# Editing an antibody Fv against a helix-turn-helix protein

The target is a helix-turn-helix domain protein from Clostridiaceae.

Target sequence: MLSDNIKRLMTVKNITSKKLAEMVGVSPTHISYILNNKREPSMELLNKIATALGVSIDEVFQTKSLNEPSSSSKNTSHDEKKKQISTVAAHLEEKNLTPQKLKLLNDYIDILFNDEF

Starting Fv, numbered sequentially along each chain: VH: EVQLQESGPSLVKPSQTLSLTCSVTGDSITIGMWSWIRKFPGNKLEYMGYIYDDGETSYHPSLKSRISITRDTSKNQYYLQLNSVTTEDTATYYCASNFDEVWGAGTTVTVSS VL: DIVLTQSPATLSVTPGDSVSLSCRASQSIYKMLHWYQQKSHESPRLLIKYATDLMSGIPSRFSGSGSGTDFTLSINSVETEDFGMYFCQQSYNSHKTFGGGTKLEIK

Structure prediction before any mutation:
């Protein structure tokens, strides 16, 4: 999904939903709804998001999964979610996590999944 | 599960205002975006407009002078008003949820004298 | 307006056939193209979002491809429940538009 690519790019670029909203000129709630597939972004907003994240628009649409699934998975959303979480965990094992960096990651997760956001 | 249901008159006279209600259950209309779409005889679909979570609206340019989409969040309902209707407004009217993923059953409105 | 041209207008097939439905946009819309199915006496049903993303609960025999101006909906081994109308829809701008539809009917 487009929202998953945006979330991944935000994590890589260390940009919060609040900061992204400020950079593109919309409310943090607007960004939250886009990230949770509650609101459909316009192409104009997507171009602003790409610019804010320092990537091309093609990268926003490109589905380069950090873990490309092999053929014939029985594609339940639960199984797909578990694979995505495992991929993130593997990346974190390669990194030098400080307590501050871990806190930022957890705060970002809370922001992304807060229904009021 | 999210459910949407259209209600309103099935017959409207030319020059009158068409008023429809979309009743939503299973989700809050204060979250996301909510739309009105119509299907003309002959299977042509037209996106009429939508209302966002913050109450902002977007309308099809050809309808902008005649259309109004409003809501009542306490009833979890949103509304379509289409002024000055003609026989060309005869269609099946649908309301639809976030990403136009879930649609109501549709209500057929005939504009005839 | 962004015009979406669907072809063919009617496609007559036997269950078990594999088919492709075309949608062409009058300008580049990147991947802002979505596919709907509408069976007789039913509301439209979203099949595919952003040209390629299969919606939850949609059978895996459905797939989408394309970007820019040329898009394809593919049905691998058509089943009897697949007959009906298919519409493409763009959300590139706030003035969303639909294609004219392709009728998939039994031969």
């Amino acid at each position: 999904m487009l929202s998953d690519n945006i979330k991944r790019l935000m994590t890589v670029k260390n940009i919060t939903s609040k900061k992204l909203a400020e950079m593109v000129g919309v409310s943090p709630t607007h960004i939250s709804y886009i990230l949770n597939n509650k609101r459909e972004p316009s192409m104009e907003l997507l171009n602003k998001i790409a610019t804010a994240l320092g990537v091309s628009i093609d990268e926003v649409f490109q589905t380069k999964s950090l873990n490309e699934p092999s053929s014939s998975s029985k594609n339940t959303s639960h199984d797909e979610k578990k694979k995505q979480i495992s991929t993130v965990a593997a990346h974190l094992e390669e990194k030098n996590l400080t307590p501050q960096k871990l806190k930022l990651l957890n705060d970002y997760i809370d922001i992304l999944f807060n229904d009021e956001f | 599960e999210v459910q949407l249901q259209e209600s309103g008159p099935s017959l409207v006279k030319p020059s009158q205002t068409l008023s429809l209600t979309c009743s939503v259950t299973g989700d809050s209309i204060t979250i996301g975006m909510w739309s009105w779409i119509r299907k003309f005889p002959g299977n042509k679909l037209e996106y009429m407009g939508y209302i966002y979570d913050d109450g902002e609206t977007s309308y099809h340019p050809s309808l902008k002078s005649r259309i109004s989409i409003t809501r009542d969040t306490s009833k979890n309902q949103y509304y379509l008003q289409l002024n000055s209707v003609t026989t060309e407004d005869t269609a099946t009217y649908y309301c639809a949820s976030n990403f136009d993923e879930v649609w109501g059953a549709g209500t057929t409105v005939t504009v005839s004298s | 307006d962004i015009v979406l041209t669907q072809s063919p207008a009617t496609l007559s097939v036997t269950p078990g056939d594999s088919v492709s439905l075309s949608c062409r946009a009058s300008q580049s819309i990147y991947k802002m193209l979505h596919w709907y199915q509408q069976k007789s006496h039913e509301s439209p049903r979203l099949l595919i979002k952003y040209a390629t993303d299969l919606m939850s609960g949609i059978p895996s025999r459905f797939s989408g491809s394309g970007s820019g101006t040329d898009f394809t909906l593919s049905i691998n081994s058509v089943e009897t429940e697949d007959f009906g109308m298919y519409f493409c829809q763009q959300s590139y701008n706030s003035h969303k538009t639909f294609g004219g539809g392709t009728k998939l009917e039994i031969k």

All structures and binding effects here are computed, not measured, and may be mistaken.

## Trial 1: heavy N98Y and F99L

In CDR-H3, heavy N98 contacts target K38, and heavy F99 lies against target N37, R39 and E40. What do tyrosine at 98 and leucine at 99 do?

Result: Predicted binding is greatly reduced, and no reliable pose emerges. Either edit could be responsible.

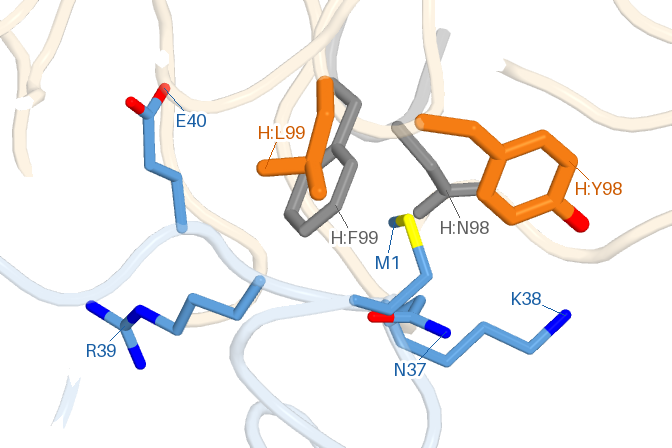
Heavy N98Y and F99L near target N37, K38, R39 and E40, with old side chains gray, new ones orange and target residues blue. These views use one predicted model apiece and draw its polar contacts as dashes; the text goes by what most predictions agree on, which may be fewer bonds.

## Trial 2: heavy I31V and N98L

Heavy I31 in CDR-H1 touches target Y33 and K38, and heavy N98 also meets that lysine. How do valine and leucine compare?

Result: The pair is predicted to weaken binding, leaving the pose uncertain. Shortening one side chain and making the other nonpolar may spoil the fit around target K38.

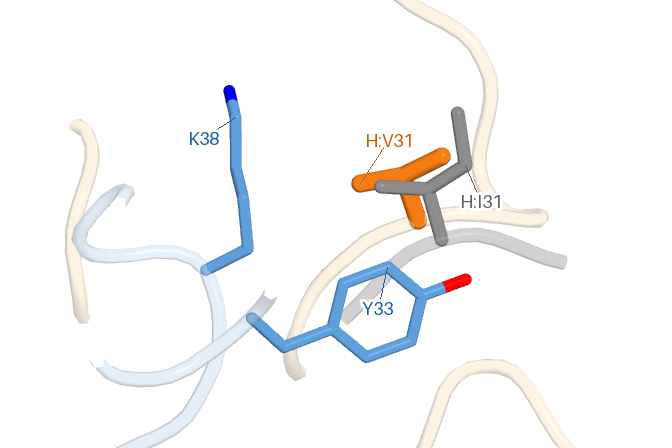
Heavy I31V beside target Y33 and K38.

## Trial 3: heavy N98Y

What happens when only heavy N98, next to target K38, becomes tyrosine?

Result: Predicted binding is sharply reduced, again without a dependable pose. The ring may be too bulky here, and could alone account for trial 1.

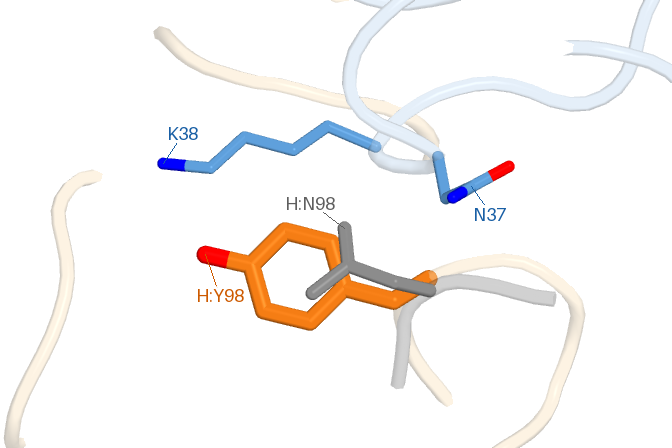
Heavy N98Y near target N37 and K38.

## Trial 4: heavy M33Q

Heavy M33 in CDR-H1 forms a backbone-to-backbone hydrogen bond with target K38 and rests against target R39 and E40. What does glutamine change?

Result: The edit is predicted to strengthen binding and joins the baseline. Glutamine keeps those contacts and adds a hydrogen bond to the backbone of target E40. Its similar length and polar tip probably suit this loop.

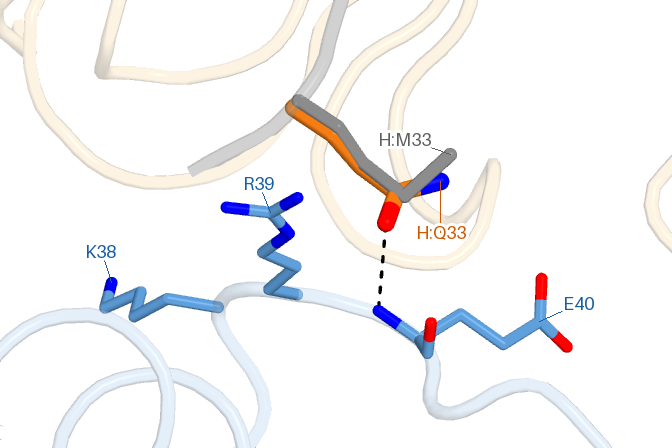
Heavy M33Q with target K38, R39 and E40.

## Trial 5: light Y50P and D53N

In CDR-L2, light Y50 covers target M1 and L2, while light D53 touches target M1 and hydrogen-bonds to its backbone. How do proline and asparagine fare?

Result: Predicted binding is much reduced, and the Fv cannot be placed with confidence. Losing the ring, constraining the backbone or removing the charge could each contribute.

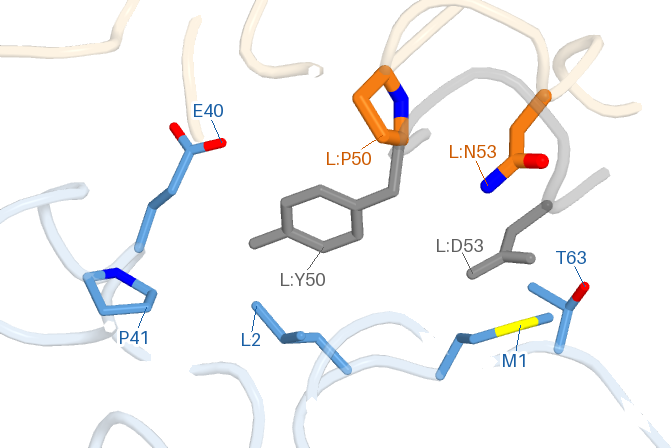
Light Y50P and D53N near target M1, L2 and E40.

## Trial 6: heavy N98Y

Heavy N98 still contacts target K38. What does tyrosine do with heavy Q33 in place?

Result: It is predicted to weaken binding. Tyrosine gains a hydrogen bond to target K38, but light K49 loses its salt bridge to target E40, and contacts with target R39 and M1 lapse. The ring seems to fit at its neighbors' expense.

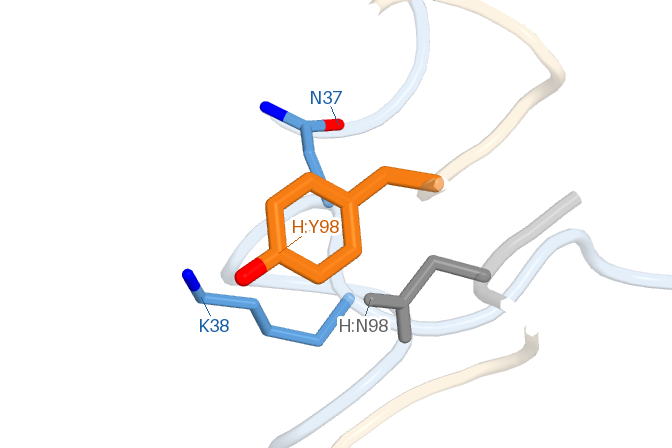
Heavy N98Y beside target N37 and K38.

## Trial 7: heavy D53L and F99P

Heavy D53 in CDR-H2 touches target Y33 and forms a salt bridge with target R39. Heavy F99 contacts target N37, R39, E40 and P41. What follows from leucine at 53 and proline at 99?

Result: Predicted binding is reduced. Leucine keeps target Y33 but cannot form the salt bridge. Proline shifts to target N37, K38 and R39, and heavy Q33 loses its backbone bond to target K38. Either edit may unsettle the hold on this loop.

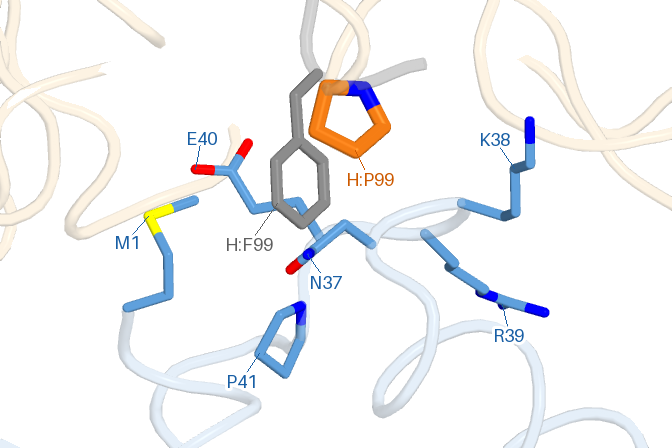
Heavy F99P with target N37, K38, R39, E40 and P41.

## Trial 8: heavy T30S

Heavy T30 in CDR-H1 only grazes target Y33 in the baseline. What is the effect of serine?

Result: Predicted binding is essentially unchanged, and threonine stays. Serine makes the same faint contact, suggesting that the methyl group matters little.

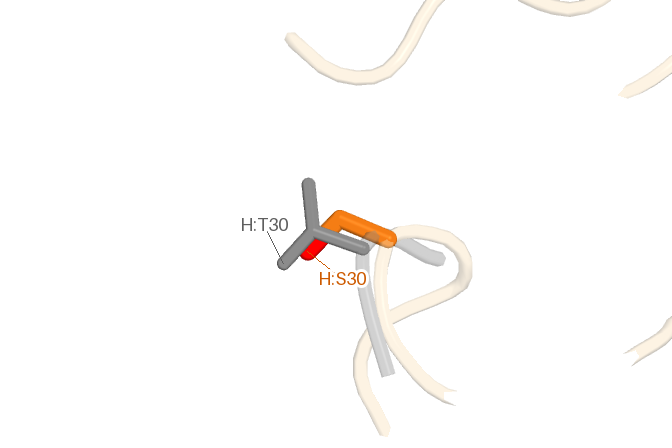
Heavy T30S, with no target residue close enough to draw.

## Trial 9: light M32L

Light M32 in CDR-L1 sits against target L46 and F61, both in helices. How does leucine compare?

Result: Predicted binding is improved, and the edit enters the baseline. Leucine retains both contacts and also reaches target M43. A branched, less flexible side chain probably fills this hydrophobic patch better.

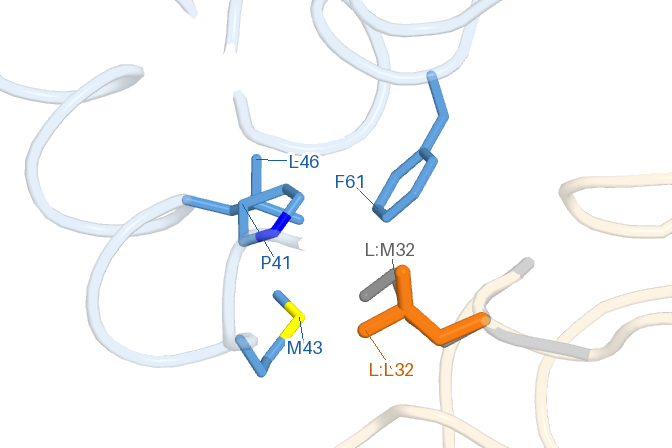
Light M32L with target M43, L46 and F61.

## Trial 10: heavy N98Y

With light L32 also present, what happens if tyrosine replaces heavy N98 beside target K38?

Result: The edit is predicted to weaken binding severely. Tyrosine still touches target K38 and heavy F99 gains target P41, but the salt bridge from light K49 to target E40 breaks. Crowding again seems likely.

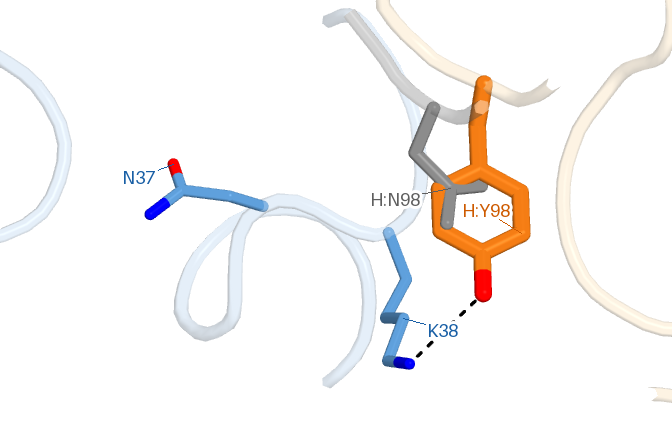
Heavy N98Y next to target N37 and K38.

## Trial 11: light D53I

Light D53 touches target M1 and hydrogen-bonds to its backbone. What does a nonpolar isoleucine do there?

Result: Predicted binding is greatly reduced. Isoleucine still touches target M1, but the hydrogen bond disappears and light Y50 loses hold of that methionine. The aspartate probably helps position the target's N-terminus.

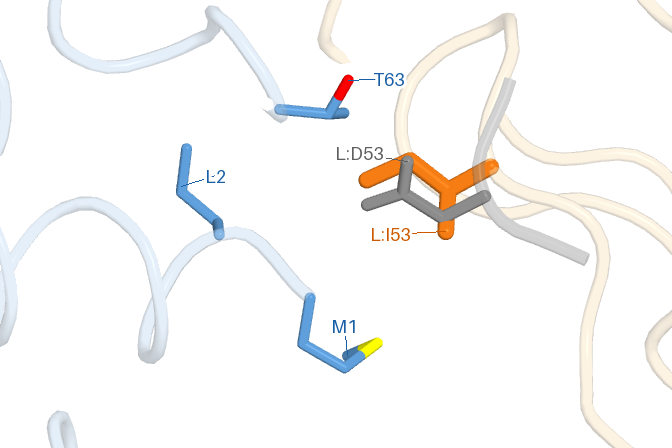
Light D53I near target M1, L2 and T63.

## Trial 12: heavy Y52L and light Y50R

Heavy Y52 in CDR-H2 lies against target R39, and light Y50 against target M1 and L2. How do leucine and arginine, respectively, perform?

Result: Together they are predicted to weaken binding greatly, and no trustworthy pose is found. Both remove aromatic surfaces, and arginine puts charge beside nonpolar side chains, but their effects cannot be separated.

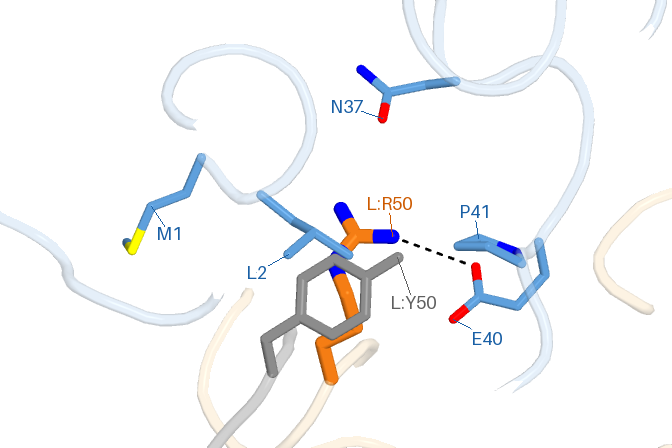
Light Y50R near target M1, L2 and E40.

## Trial 13: light K49S

Light K49, a framework residue, touches target M1 and forms a salt bridge with target E40. What does serine change?

Result: Predicted binding is much reduced. Serine hardly reaches target M1, the salt bridge is gone, and light Y50 also loses target M1. Lysine's length and charge both appear useful.

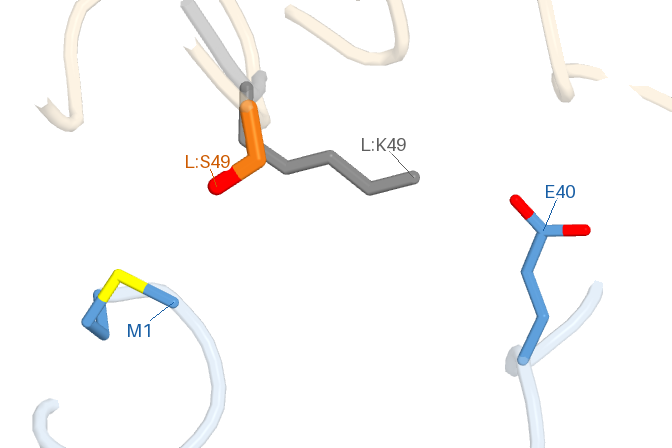
Light K49S with target M1 and E40.

## Trial 14: heavy S58G

Heavy S58 in CDR-H2 has no lasting contact with the target. What happens when it becomes glycine?

Result: The edit is predicted to weaken binding. Glycine makes no steady contact either, and light H34 gains a hydrogen bond to target E40, so the contacts do not explain the loss.

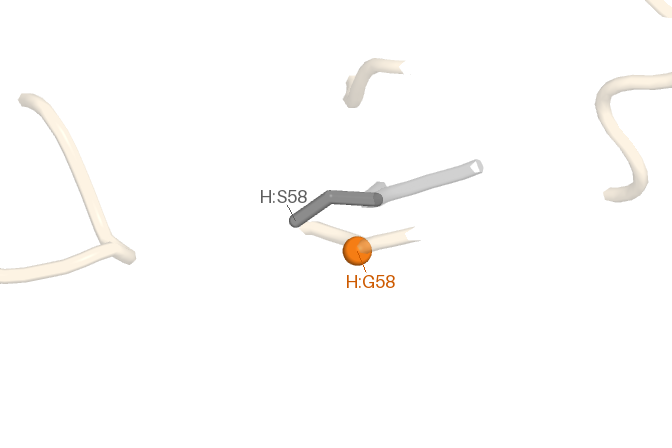
Heavy S58G, with no target residue close enough to draw.

## Trial 15: light K49E

Light K49 contacts target M1 and pairs with target E40. What does reversing its charge do?

Result: Predicted binding is sharply reduced, with no convincing pose. Glutamate would likely repel target E40. Together with trial 13, this argues for a positive charge here.

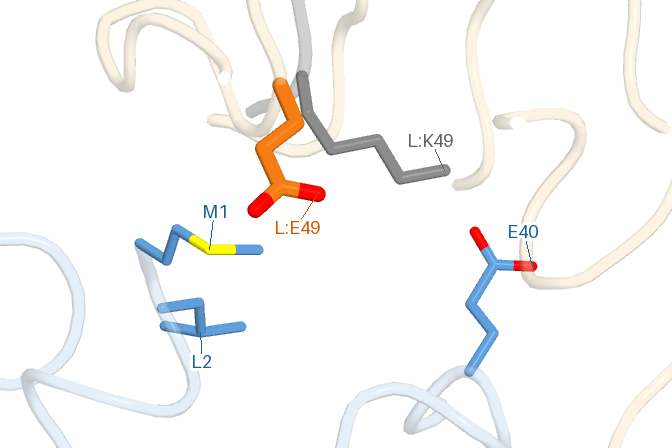
Light K49E near target M1, L2 and E40.

## Trial 16: heavy G32S

Heavy G32 in CDR-H1 just brushes target Y33, K38 and R39. How does serine affect the fit?

Result: Predicted binding is reduced. Serine touches target K38 and hydrogen-bonds to its backbone, but heavy Q33 loses target R39 and heavy N98 loses target K38. Even a small side chain may displace the target loop.

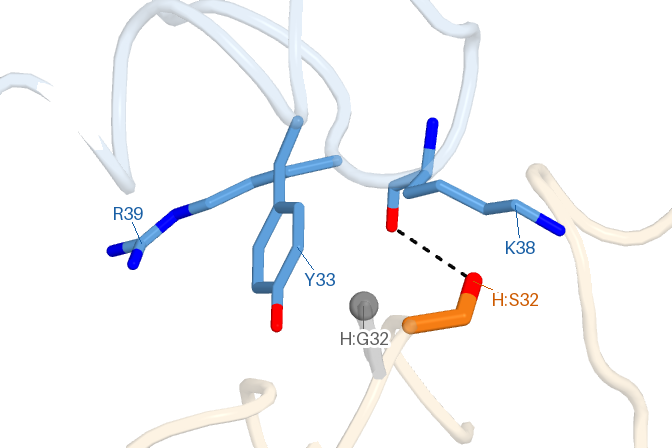
Heavy G32S with target Y33, K38 and R39.

## Trial 17: heavy N98G and F99L

Heavy N98 contacts target K38, and heavy F99 contacts target N37, R39 and E40. What do glycine at 98 and leucine at 99 do?

Result: The pair is predicted to strengthen binding greatly, and both edits join the baseline. Glycine scarcely meets target K38, while leucine keeps the phenylalanine's partners. Target E40 gains a hydrogen bond from light Y50 and contact with light K96. A slimmer CDR-H3 may let the target loop settle closer, though neither edit is tested alone.

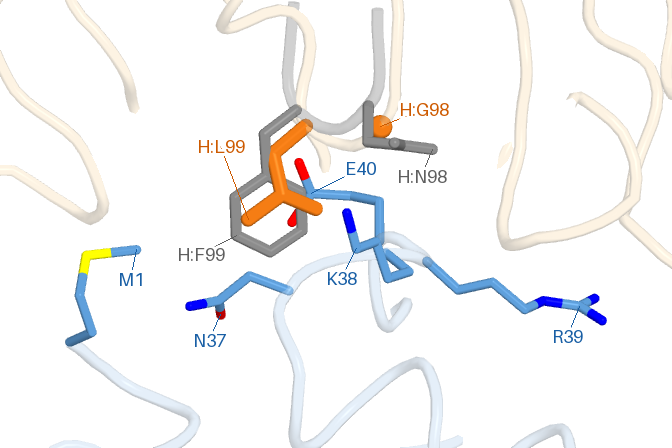
Heavy N98G and F99L with target N37, K38, R39 and E40.

## Trial 18: light Y30F

Light Y30 in CDR-L1 lies against target M43, I57 and F61. What does removing its hydroxyl do?

Result: Predicted binding is about unchanged, so tyrosine remains. Phenylalanine keeps target M43 and F61 but loses I57, suggesting that the ring does most of the work.

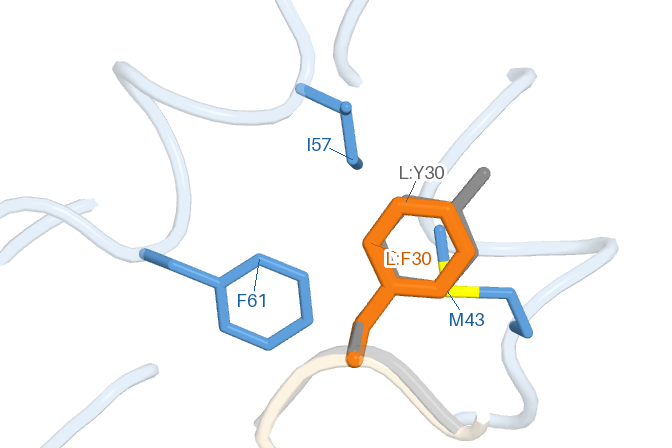
Light Y30F with target M43, I57 and F61.

## The best design

The best design carries heavy M33Q, N98G and F99L and light M32L. Its predicted binding is greatly improved over the start, and its interface is modelled with confidence.

Final sequence: VH: EVQLQESGPSLVKPSQTLSLTCSVTGDSITIGQWSWIRKFPGNKLEYMGYIYDDGETSYHPSLKSRISITRDTSKNQYYLQLNSVTTEDTATYYCASGLDEVWGAGTTVTVSS VL: DIVLTQSPATLSVTPGDSVSLSCRASQSIYKLLHWYQQKSHESPRLLIKYATDLMSGIPSRFSGSGSGTDFTLSINSVETEDFGMYFCQQSYNSHKTFGGGTKLEIK

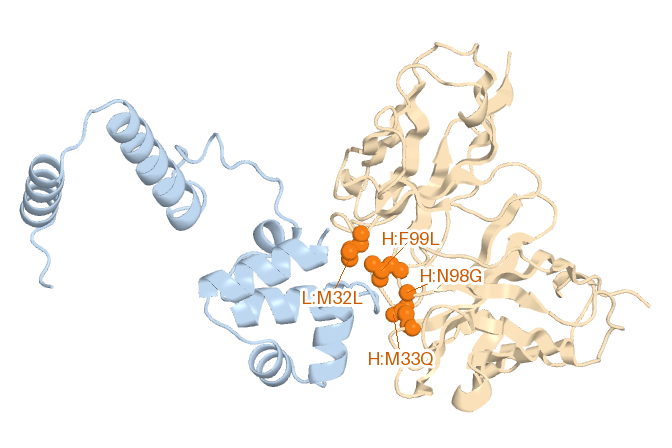
The final complex, with the target pale blue, the binder pale orange and side chains that differ from the start as orange spheres.

## What this target wants

Along the target's N37 to E40 loop, the predictions favor polar partners and little bulk. Heavy Q33 bonds to the loop's backbone, heavy D53 pairs with target R39, and light K49 supplies a positive charge for target E40. Glycine suits heavy 32 and, alongside heavy L99, heavy 98.

The target's helical patch of M43, L46, I57 and F61 favors hydrophobic side chains, with leucine at light 32 and an aromatic ring at light 30. At target M1 and L2, the predictions support keeping light D53 for its hydrogen bond and, less certainly, light Y50, which is only changed in paired edits.

The predictions argue against tyrosine at heavy 98, serine at heavy 32, glycine at heavy 58, a short or acidic residue at light 49, and isoleucine at light 53. A new hydrogen bond appears to help only when the surrounding contacts survive.